# Mutating a two-helix minibinder against the sporulation protein YabP

The target is the sporulation protein YabP from *Polycladospora coralii*, shown here as a sequence that may be only one of its domains.

Target sequence: MIEEEMKTTTHEIVMTNRNVMEVSGVISVESFDSEEFLLQTDYGYLGIRGQDLHIQNLDLEEGRVSIEGHILDISYLDIQTPRAEKAKGLLGRLFK

Starting binder, a minibinder: SEERKREFNYLVLDLLVALKNLRRELGSEEAKKDLKKFSKTFVENMDNMEKVYKEAKKVGEKYEKYSPEVKKAFKELEEFMN

In silico complex, binder last:
């Protein structure tokens, strides 16, 4: 409990040239594809939309994710049940 | 198929999270190195489920006896692949 808070208390988003985005304070990657990422962070769920997105680096030990591609939208999302929303997201992706 | 590949990726992410949770509980440098290698293999080989699964199997078999979460995530991935 306290140990987790001491380890990963800082959450930052650093975007370079709209084509590399580095995120810290990441708990997990809830879903992703070439157009959309959903990250669970210490400060809420973070949605990232873009084109030709891919994971450049994934370090869950340090709570860091690097995403490369063309970034269009970055938003914090108030969602309550990520796995239920993941199921809805899968349906949406399958039919789009 | 893209649907199958997407489902595979989510099962791998579940195993990565399980390994992270185990590593935090144990404080093990060995588990830390294994987690980093597995994460790198996954990111670098997303178009090659067989190569990613080979590494996932190594990690799953190594750590399942120490963590019910790892055991569950690995079992689901095995069933998906077979």

Nothing here was measured at the bench: the structures are modelled, and each effect is called from a structure prediction model's interface score.

## 1. L13D and V43A

The first variant puts two mutations into the starting design, L13D on helix 1 and V43A on helix 2. The modelled interface deteriorates badly, and the starting design remains the best so far. There, the binder's Leu13 sits against Val29 and Phe32 of the target, while its Val43 rests on Ile55 and Leu58. With both mutations the model no longer places the binder reliably, so no new contacts can be read. A likely reason is that Asp13 brings a charge to a greasy patch, though V43A may contribute too.

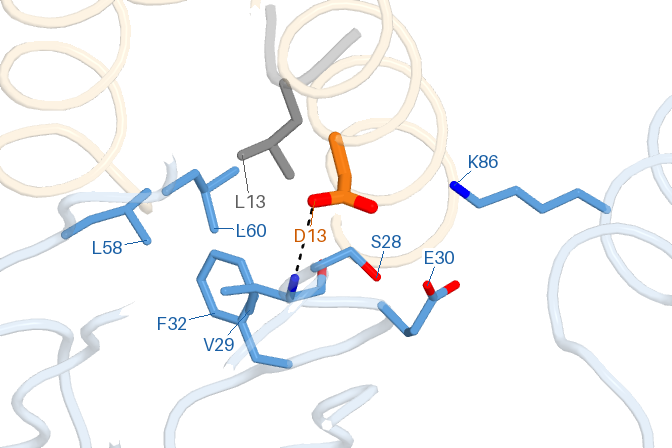
L13D in close-up, with the old side chain in gray, the new one in orange and target residues including Val29, Phe32 and Leu58 in blue. Each close-up shows one of several predicted models, with close polar atoms joined by dashes; some don't hold up in repeat predictions, and the text doesn't count them.

## 2. L13I, R23Q and V43A

This variant combines L13I and R23Q on helix 1 with V43A on helix 2. It underperforms the best design so far by a wide margin in silico and is not carried forward. Before the change, the binder's Arg23 pairs with the target's Glu61 in a salt bridge, and Leu13 and Val43 make the nonpolar contacts described above. Afterwards the binding pose is again unreliable. Gln23 is uncharged and cannot keep the salt bridge, which may be part of the problem, but the three mutations cannot be separated.

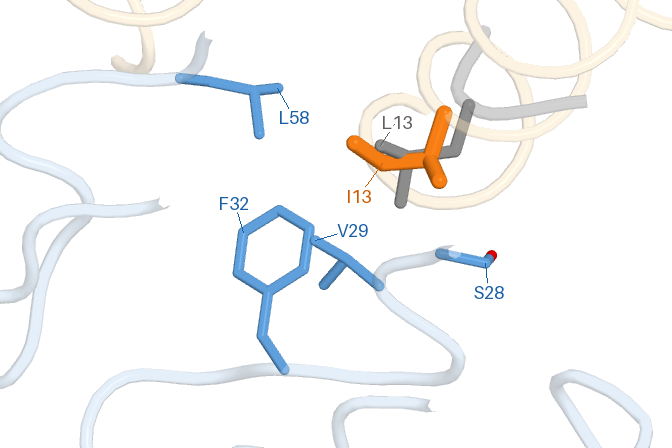
L13I in close-up, with Ser28, Val29, Phe32 and Leu58 of the target.

## 3. R24K, K36R and V43I

Here R24K on helix 1 joins K36R and V43I on helix 2. The variant comes out behind in the prediction, by a plain rather than a large margin, so the starting design still stands. The contacts are mixed. Arg36 gains salt bridges with the target's Asp59 and Glu62, where Lys36 had no lasting partner, and Ile43 still touches Ile55 and Leu58. Lys24 loses Arg24's marginal contact with Leu60 and Glu61. The binder also shifts: Val17 now meets Ser28, but Phe42 lets go of Leu58. That lost nonpolar contact may outweigh the new charge pairs.

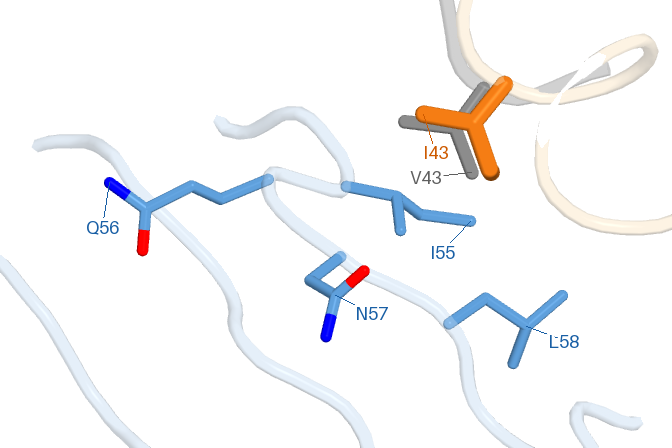
V43I in close-up, with Ile55, Gln56, Asn57 and Leu58 of the target.

## 4. K20R

This variant has a single mutation, K20R, on helix 1. It is predicted to improve binding, and becomes the best design so far. Lys20 hydrogen-bonds to the backbone of the target's Ile27 and lies against Leu60, and Arg20 does both as well. The listed contacts therefore don't explain the gain. Arginine's larger head group, with more hydrogen-bonding capacity, may simply suit the spot better.

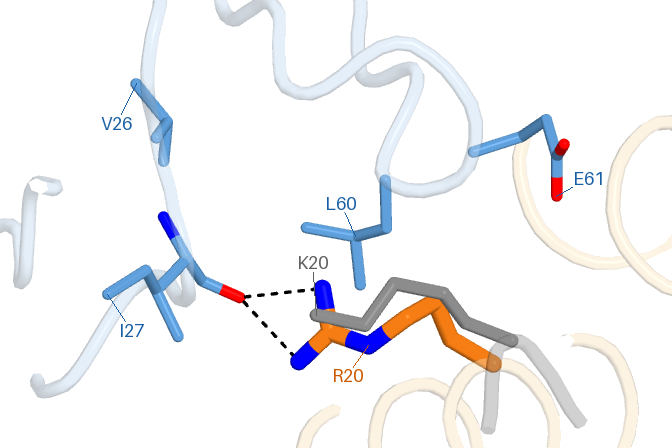
K20R in close-up, with Val26, Ile27, Leu60 and Glu61 of the target.

## 5. R20K, R23K and K36H

Three mutations come together: R20K, which restores the original lysine, R23K, also on helix 1, and K36H on helix 2. Predicted binding is sharply reduced, and the K20R design is kept. In that design Arg20 holds the backbone of Ile27, Arg23 pairs with Glu61, and Lys36 forms a salt bridge with Asp59. The variant has no dependable pose to compare. Histidine is mostly uncharged at neutral pH, so His36 would probably hold Asp59 less well, but the blame can't be divided among the three.

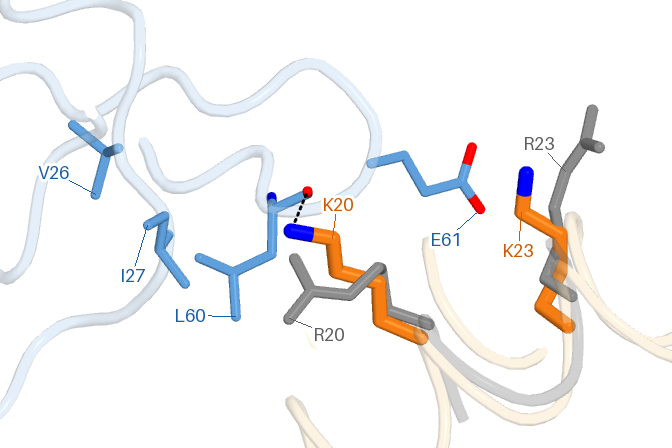
R20K and R23K in close-up, with Val26, Ile27, Leu60 and Glu61 of the target.

## 6. R4E and V43M

This variant pairs R4E, near the start of helix 1, with V43M on helix 2. The modelled interface is far worse than that of the best design so far, which is retained. Arg4 had no lasting contact with the target, whereas Val43 lay against Ile55 and Leu58. The model cannot settle on a position for the variant. Methionine is longer than valine and may fit poorly between its neighbors, although the charge reversal at position 4 is not excluded.

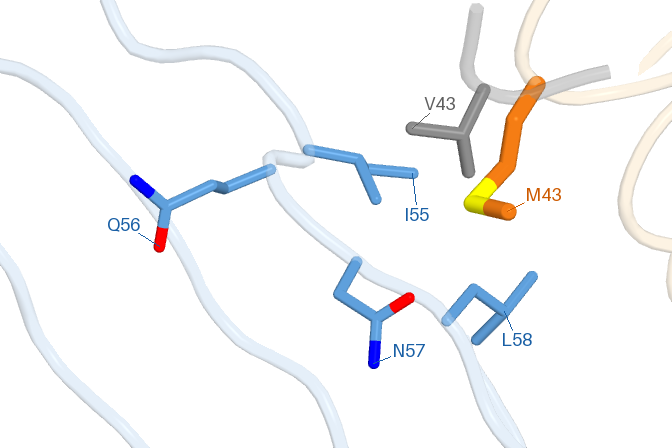
V43M in close-up, with Ile55, Gln56, Asn57 and Leu58 of the target.

## 7. V43F

V43F, on helix 2, is tested alone. It is predicted to impair binding severely, and the best design so far is unchanged. Valine's contacts with Ile55 and Leu58 give way to a complex the model can't place with any certainty. As this is the only mutation, the loss belongs to it. Phenylalanine is just as nonpolar as valine but much larger, so bulk is the likely culprit.

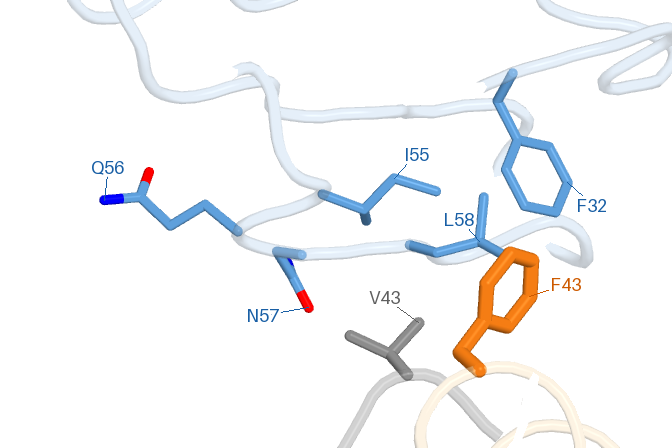
V43F in close-up, with target residues including Phe32, Ile55 and Leu58.

## 8. Y10A and K36R

This variant joins Y10A on helix 1 to K36R on helix 2. It outperforms the previous best in silico, and both mutations are carried forward. Tyr10 had touched Ser31 and Phe32 and hydrogen-bonded to the backbone of Phe32; Ala10 has only glancing contact with Glu30 and Lys86. On the other helix, Arg36 keeps Lys36's salt bridge with Asp59, adds one with Glu62 and lies against Glu61. The extra pairing with acidic residues may more than repay what Tyr10 gave up, but neither mutation's share is known.

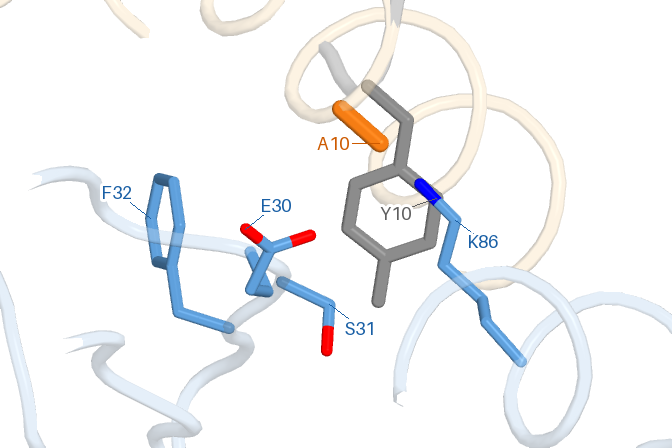
Y10A in close-up, with Glu30, Ser31, Phe32 and Lys86 of the target.

## 9. D14N, R20Q and L35H

D14N and R20Q on helix 1 are combined with L35H on helix 2. The variant falls far behind in the prediction, leaving the best design so far in place. In that design Asp14 has no lasting partner, Arg20 hydrogen-bonds to the backbone of Ile27 and Leu60, and Leu35 rests on Glu61. None of the replacements can be judged in a trustworthy pose. Glutamine is shorter than arginine and uncharged, so losing Arg20's grip is a plausible cause, but not an isolated one.

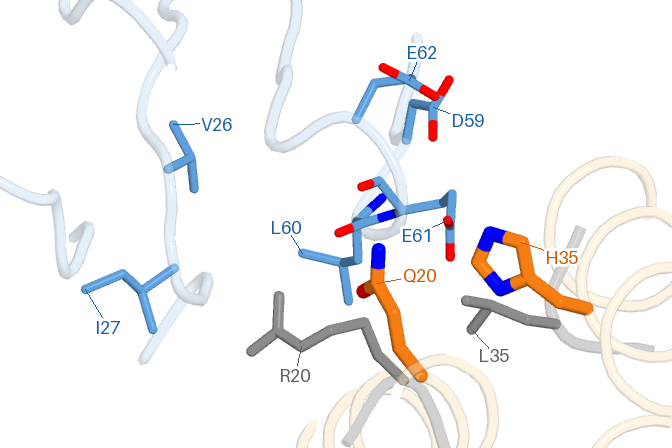
R20Q and L35H laid onto the earlier design's pose, with target residues including Ile27, Leu60 and Glu61.

## 10. R6F, N9L and S39E

The next variant carries R6F and N9L on helix 1 and S39E on helix 2. Predicted binding is improved, and this becomes the best design so far. Phe6 swaps Arg6's salt bridge with Asp33 for contact with both Phe32 and Asp33, and Leu9 stays on Phe32, as Asn9 did. Glu39 now touches Leu58 and hydrogen-bonds to the backbone of Leu60, despite sitting near the like-charged Asp59. There are costs: Arg36 loses Glu62, and Val43 loses Ile55. More nonpolar surface against Phe32 probably helps, though the gain belongs to the three together.

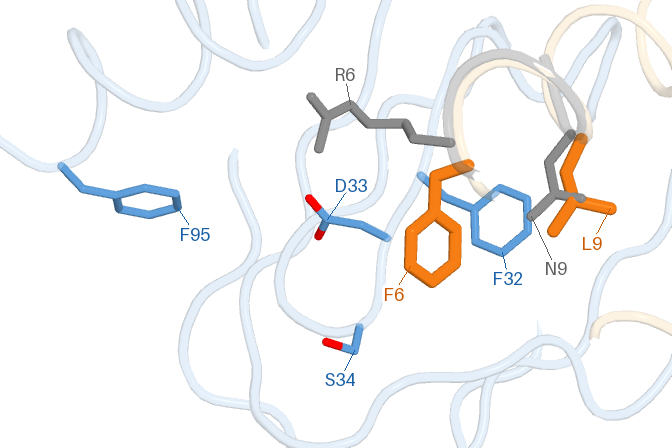
R6F and N9L in close-up, with Phe32, Asp33, Ser34 and Phe95 of the target.

## 11. F6I, L9I and L13M

All three mutations, F6I, L9I and L13M, lie on helix 1. The modelled interface deteriorates strongly, and the best design so far stays as it was. Ile6 has only marginal contact with Phe32 and Asp33, Ile9 still meets Phe32, and Met13 keeps Val29 but loses Phe32. Val17 also leaves Ser28, while Val43 regains Ile55. Weaker nonpolar cover over Phe32 fits the result, without showing which mutation matters most.

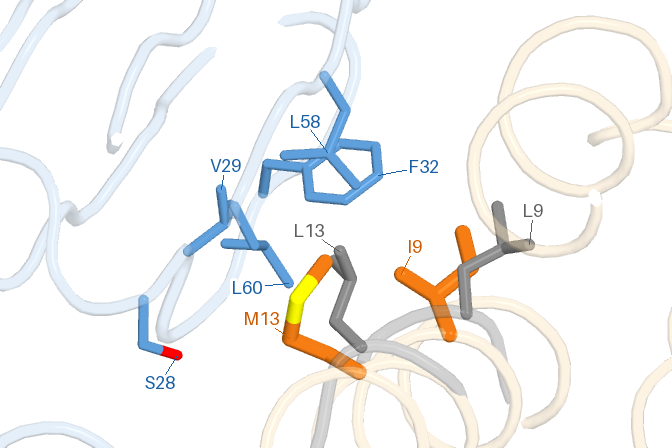
L13M and L9I in close-up, with target residues including Val29, Phe32 and Leu58.

## 12. F6I

This variant takes F6I by itself. It is predicted to impair binding, plainly but not drastically, and is set aside. Phe6 had touched Phe32 and Asp33; Ile6 keeps only Asp33. Isoleucine is nonpolar too, but it is smaller and lacks the aromatic ring, which may be why the contact with Phe32 is lost.

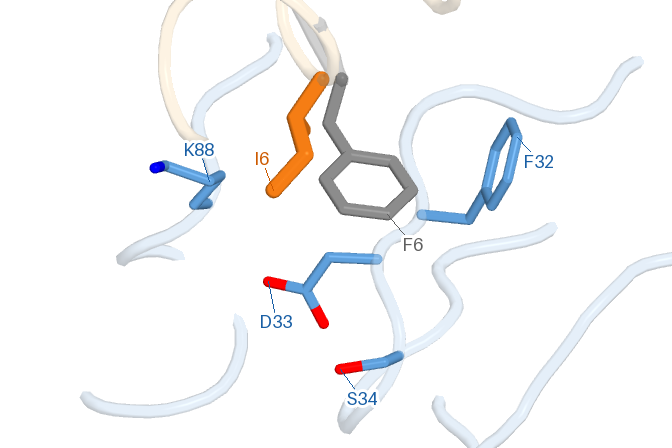
F6I in close-up, with Phe32, Asp33, Ser34 and Lys88 of the target.

## 13. D14Q, L35H and F42I

D14Q on helix 1 is combined with L35H and F42I on helix 2. Predicted binding is greatly reduced, so the best design so far is kept. Gln14 trades Asp14's salt bridge with Arg83 for hydrogen bonds to Ser28 and the backbone of Val29, and His35 stays at the edge of Glu61, much like Leu35. Ile42, however, loses Phe42's contacts with Phe32 and Leu58, and Met46 leaves Phe32. New contacts from Leu16 to Leu60 and Val43 to Leu58 don't compensate. Losing the large aromatic at position 42 is the likeliest cause, though not a proven one.

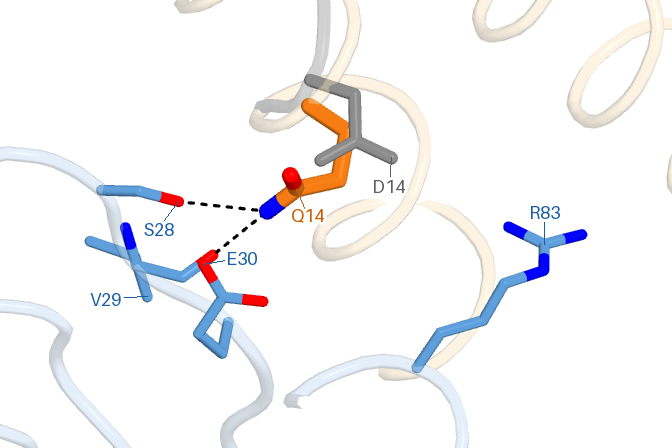
D14Q in close-up, with Ser28, Val29, Glu30 and Arg83 of the target.

## 14. R20L and F42P

This variant places R20L on helix 1 and F42P on helix 2. It underperforms heavily in silico, and the best design so far holds. Arg20 had hydrogen-bonded to the backbone of Ile27 and Leu60, and Phe42 had covered Phe32 and Leu58. With Leu20 and Pro42, the model finds no pose it can stand behind. Proline tends to break helices, so F42P may disturb the binder itself as well as its contacts, but R20L could also contribute.

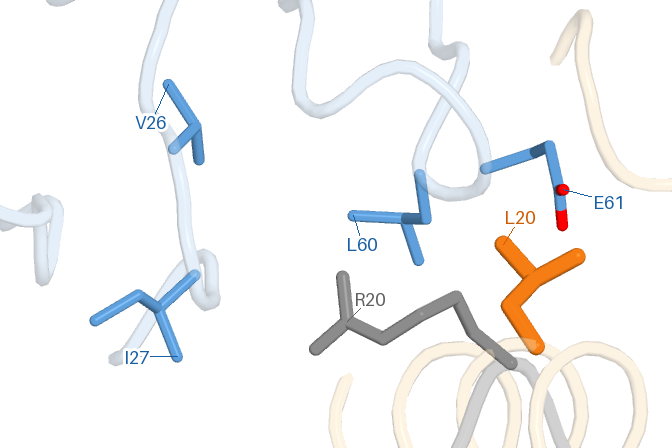
R20L laid onto the earlier design's pose, with Val26, Ile27, Leu60 and Glu61 of the target.

## 15. F6R and E39L

F6R, which restores the original arginine on helix 1, is paired with E39L on helix 2. The variant comes out far behind in the prediction and is not adopted. Phe6 had been in contact with Phe32 and Asp33, and Glu39 with Leu58, Asp59 and the backbone of Leu60. The variant's own contacts are too uncertain to interpret. Leucine's side chain cannot hydrogen-bond, so Glu39's link to Leu60 would be lost, but the effect can't be assigned to either mutation.

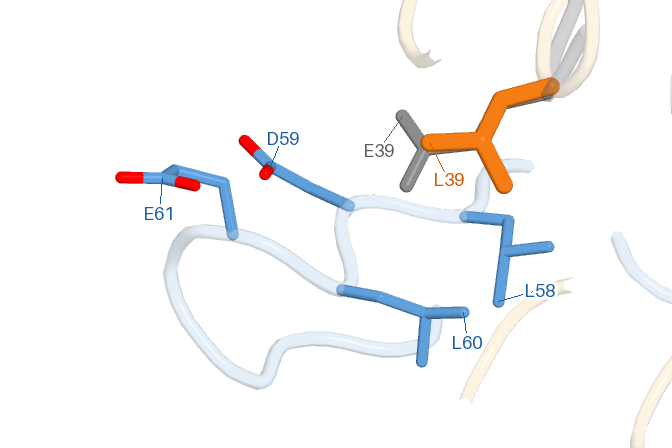
E39L laid onto the earlier design's pose, with Leu58, Asp59, Leu60 and Glu61 of the target.

## 16. D14Q

D14Q, on helix 1, is now made alone. Predicted binding is essentially unchanged, and the best design so far stays as it was. Asp14's salt bridge with Arg83 disappears, and Gln14 finds no lasting partner in its place. That charge pair therefore seems to add little to the prediction.

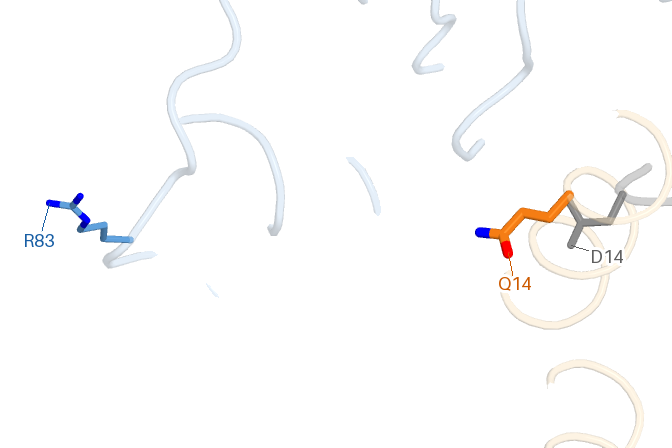
D14Q in close-up, with Arg83 of the target.

## The final design

The best design overall is the one from the tenth variant. It differs from the start by R6F, N9L, Y10A, K20R, K36R and S39E, and its modelled interface is far better.

Final binder: SEERKFEFLALVLDLLVALRNLRRELGSEEAKKDLRKFEKTFVENMDNMEKVYKEAKKVGEKYEKYSPEVKKAFKELEEFMN

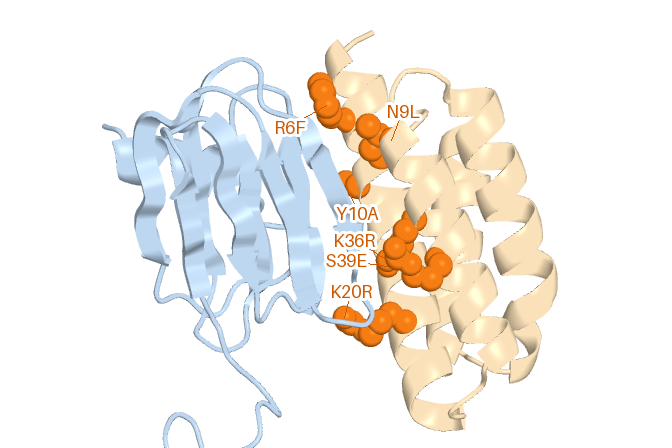
The whole final complex, with the target in pale blue, the binder in pale orange and the side chains that differ from the start as orange spheres.

## What this target wants from a binder

The predictions favor a nonpolar face built around the target's Phe32. Phenylalanine at binder position 6 beats isoleucine in a direct test. Leucines at 9 and 13 and phenylalanine at 42 belong to the same surface, and every variant that alters 13 or 42 does much worse, though always alongside other mutations. Position 43, facing Ile55 and Leu58, favors valine: phenylalanine fails there alone, and alanine, isoleucine and methionine all appear in losing combinations.

Around Leu60 and the acidic residues Asp59 and Glu61, the predictions favor long, positively charged side chains. Arginine at 20 is better than lysine when tested alone. Arginine at 23 and 36 forms salt bridges with Glu61 and Asp59, but the value of each is known only from combinations. Glu39 is a reminder that a like charge nearby need not be ruinous when the side chain also reaches the target's backbone.

What to avoid is extra bulk at 43, a smaller side chain at 6 and, more tentatively, a charge at 13, proline at 42 or the loss of positive charge at 20 and 23. Position 14 is more forgiving, since aspartate and glutamine are predicted to do equally well there.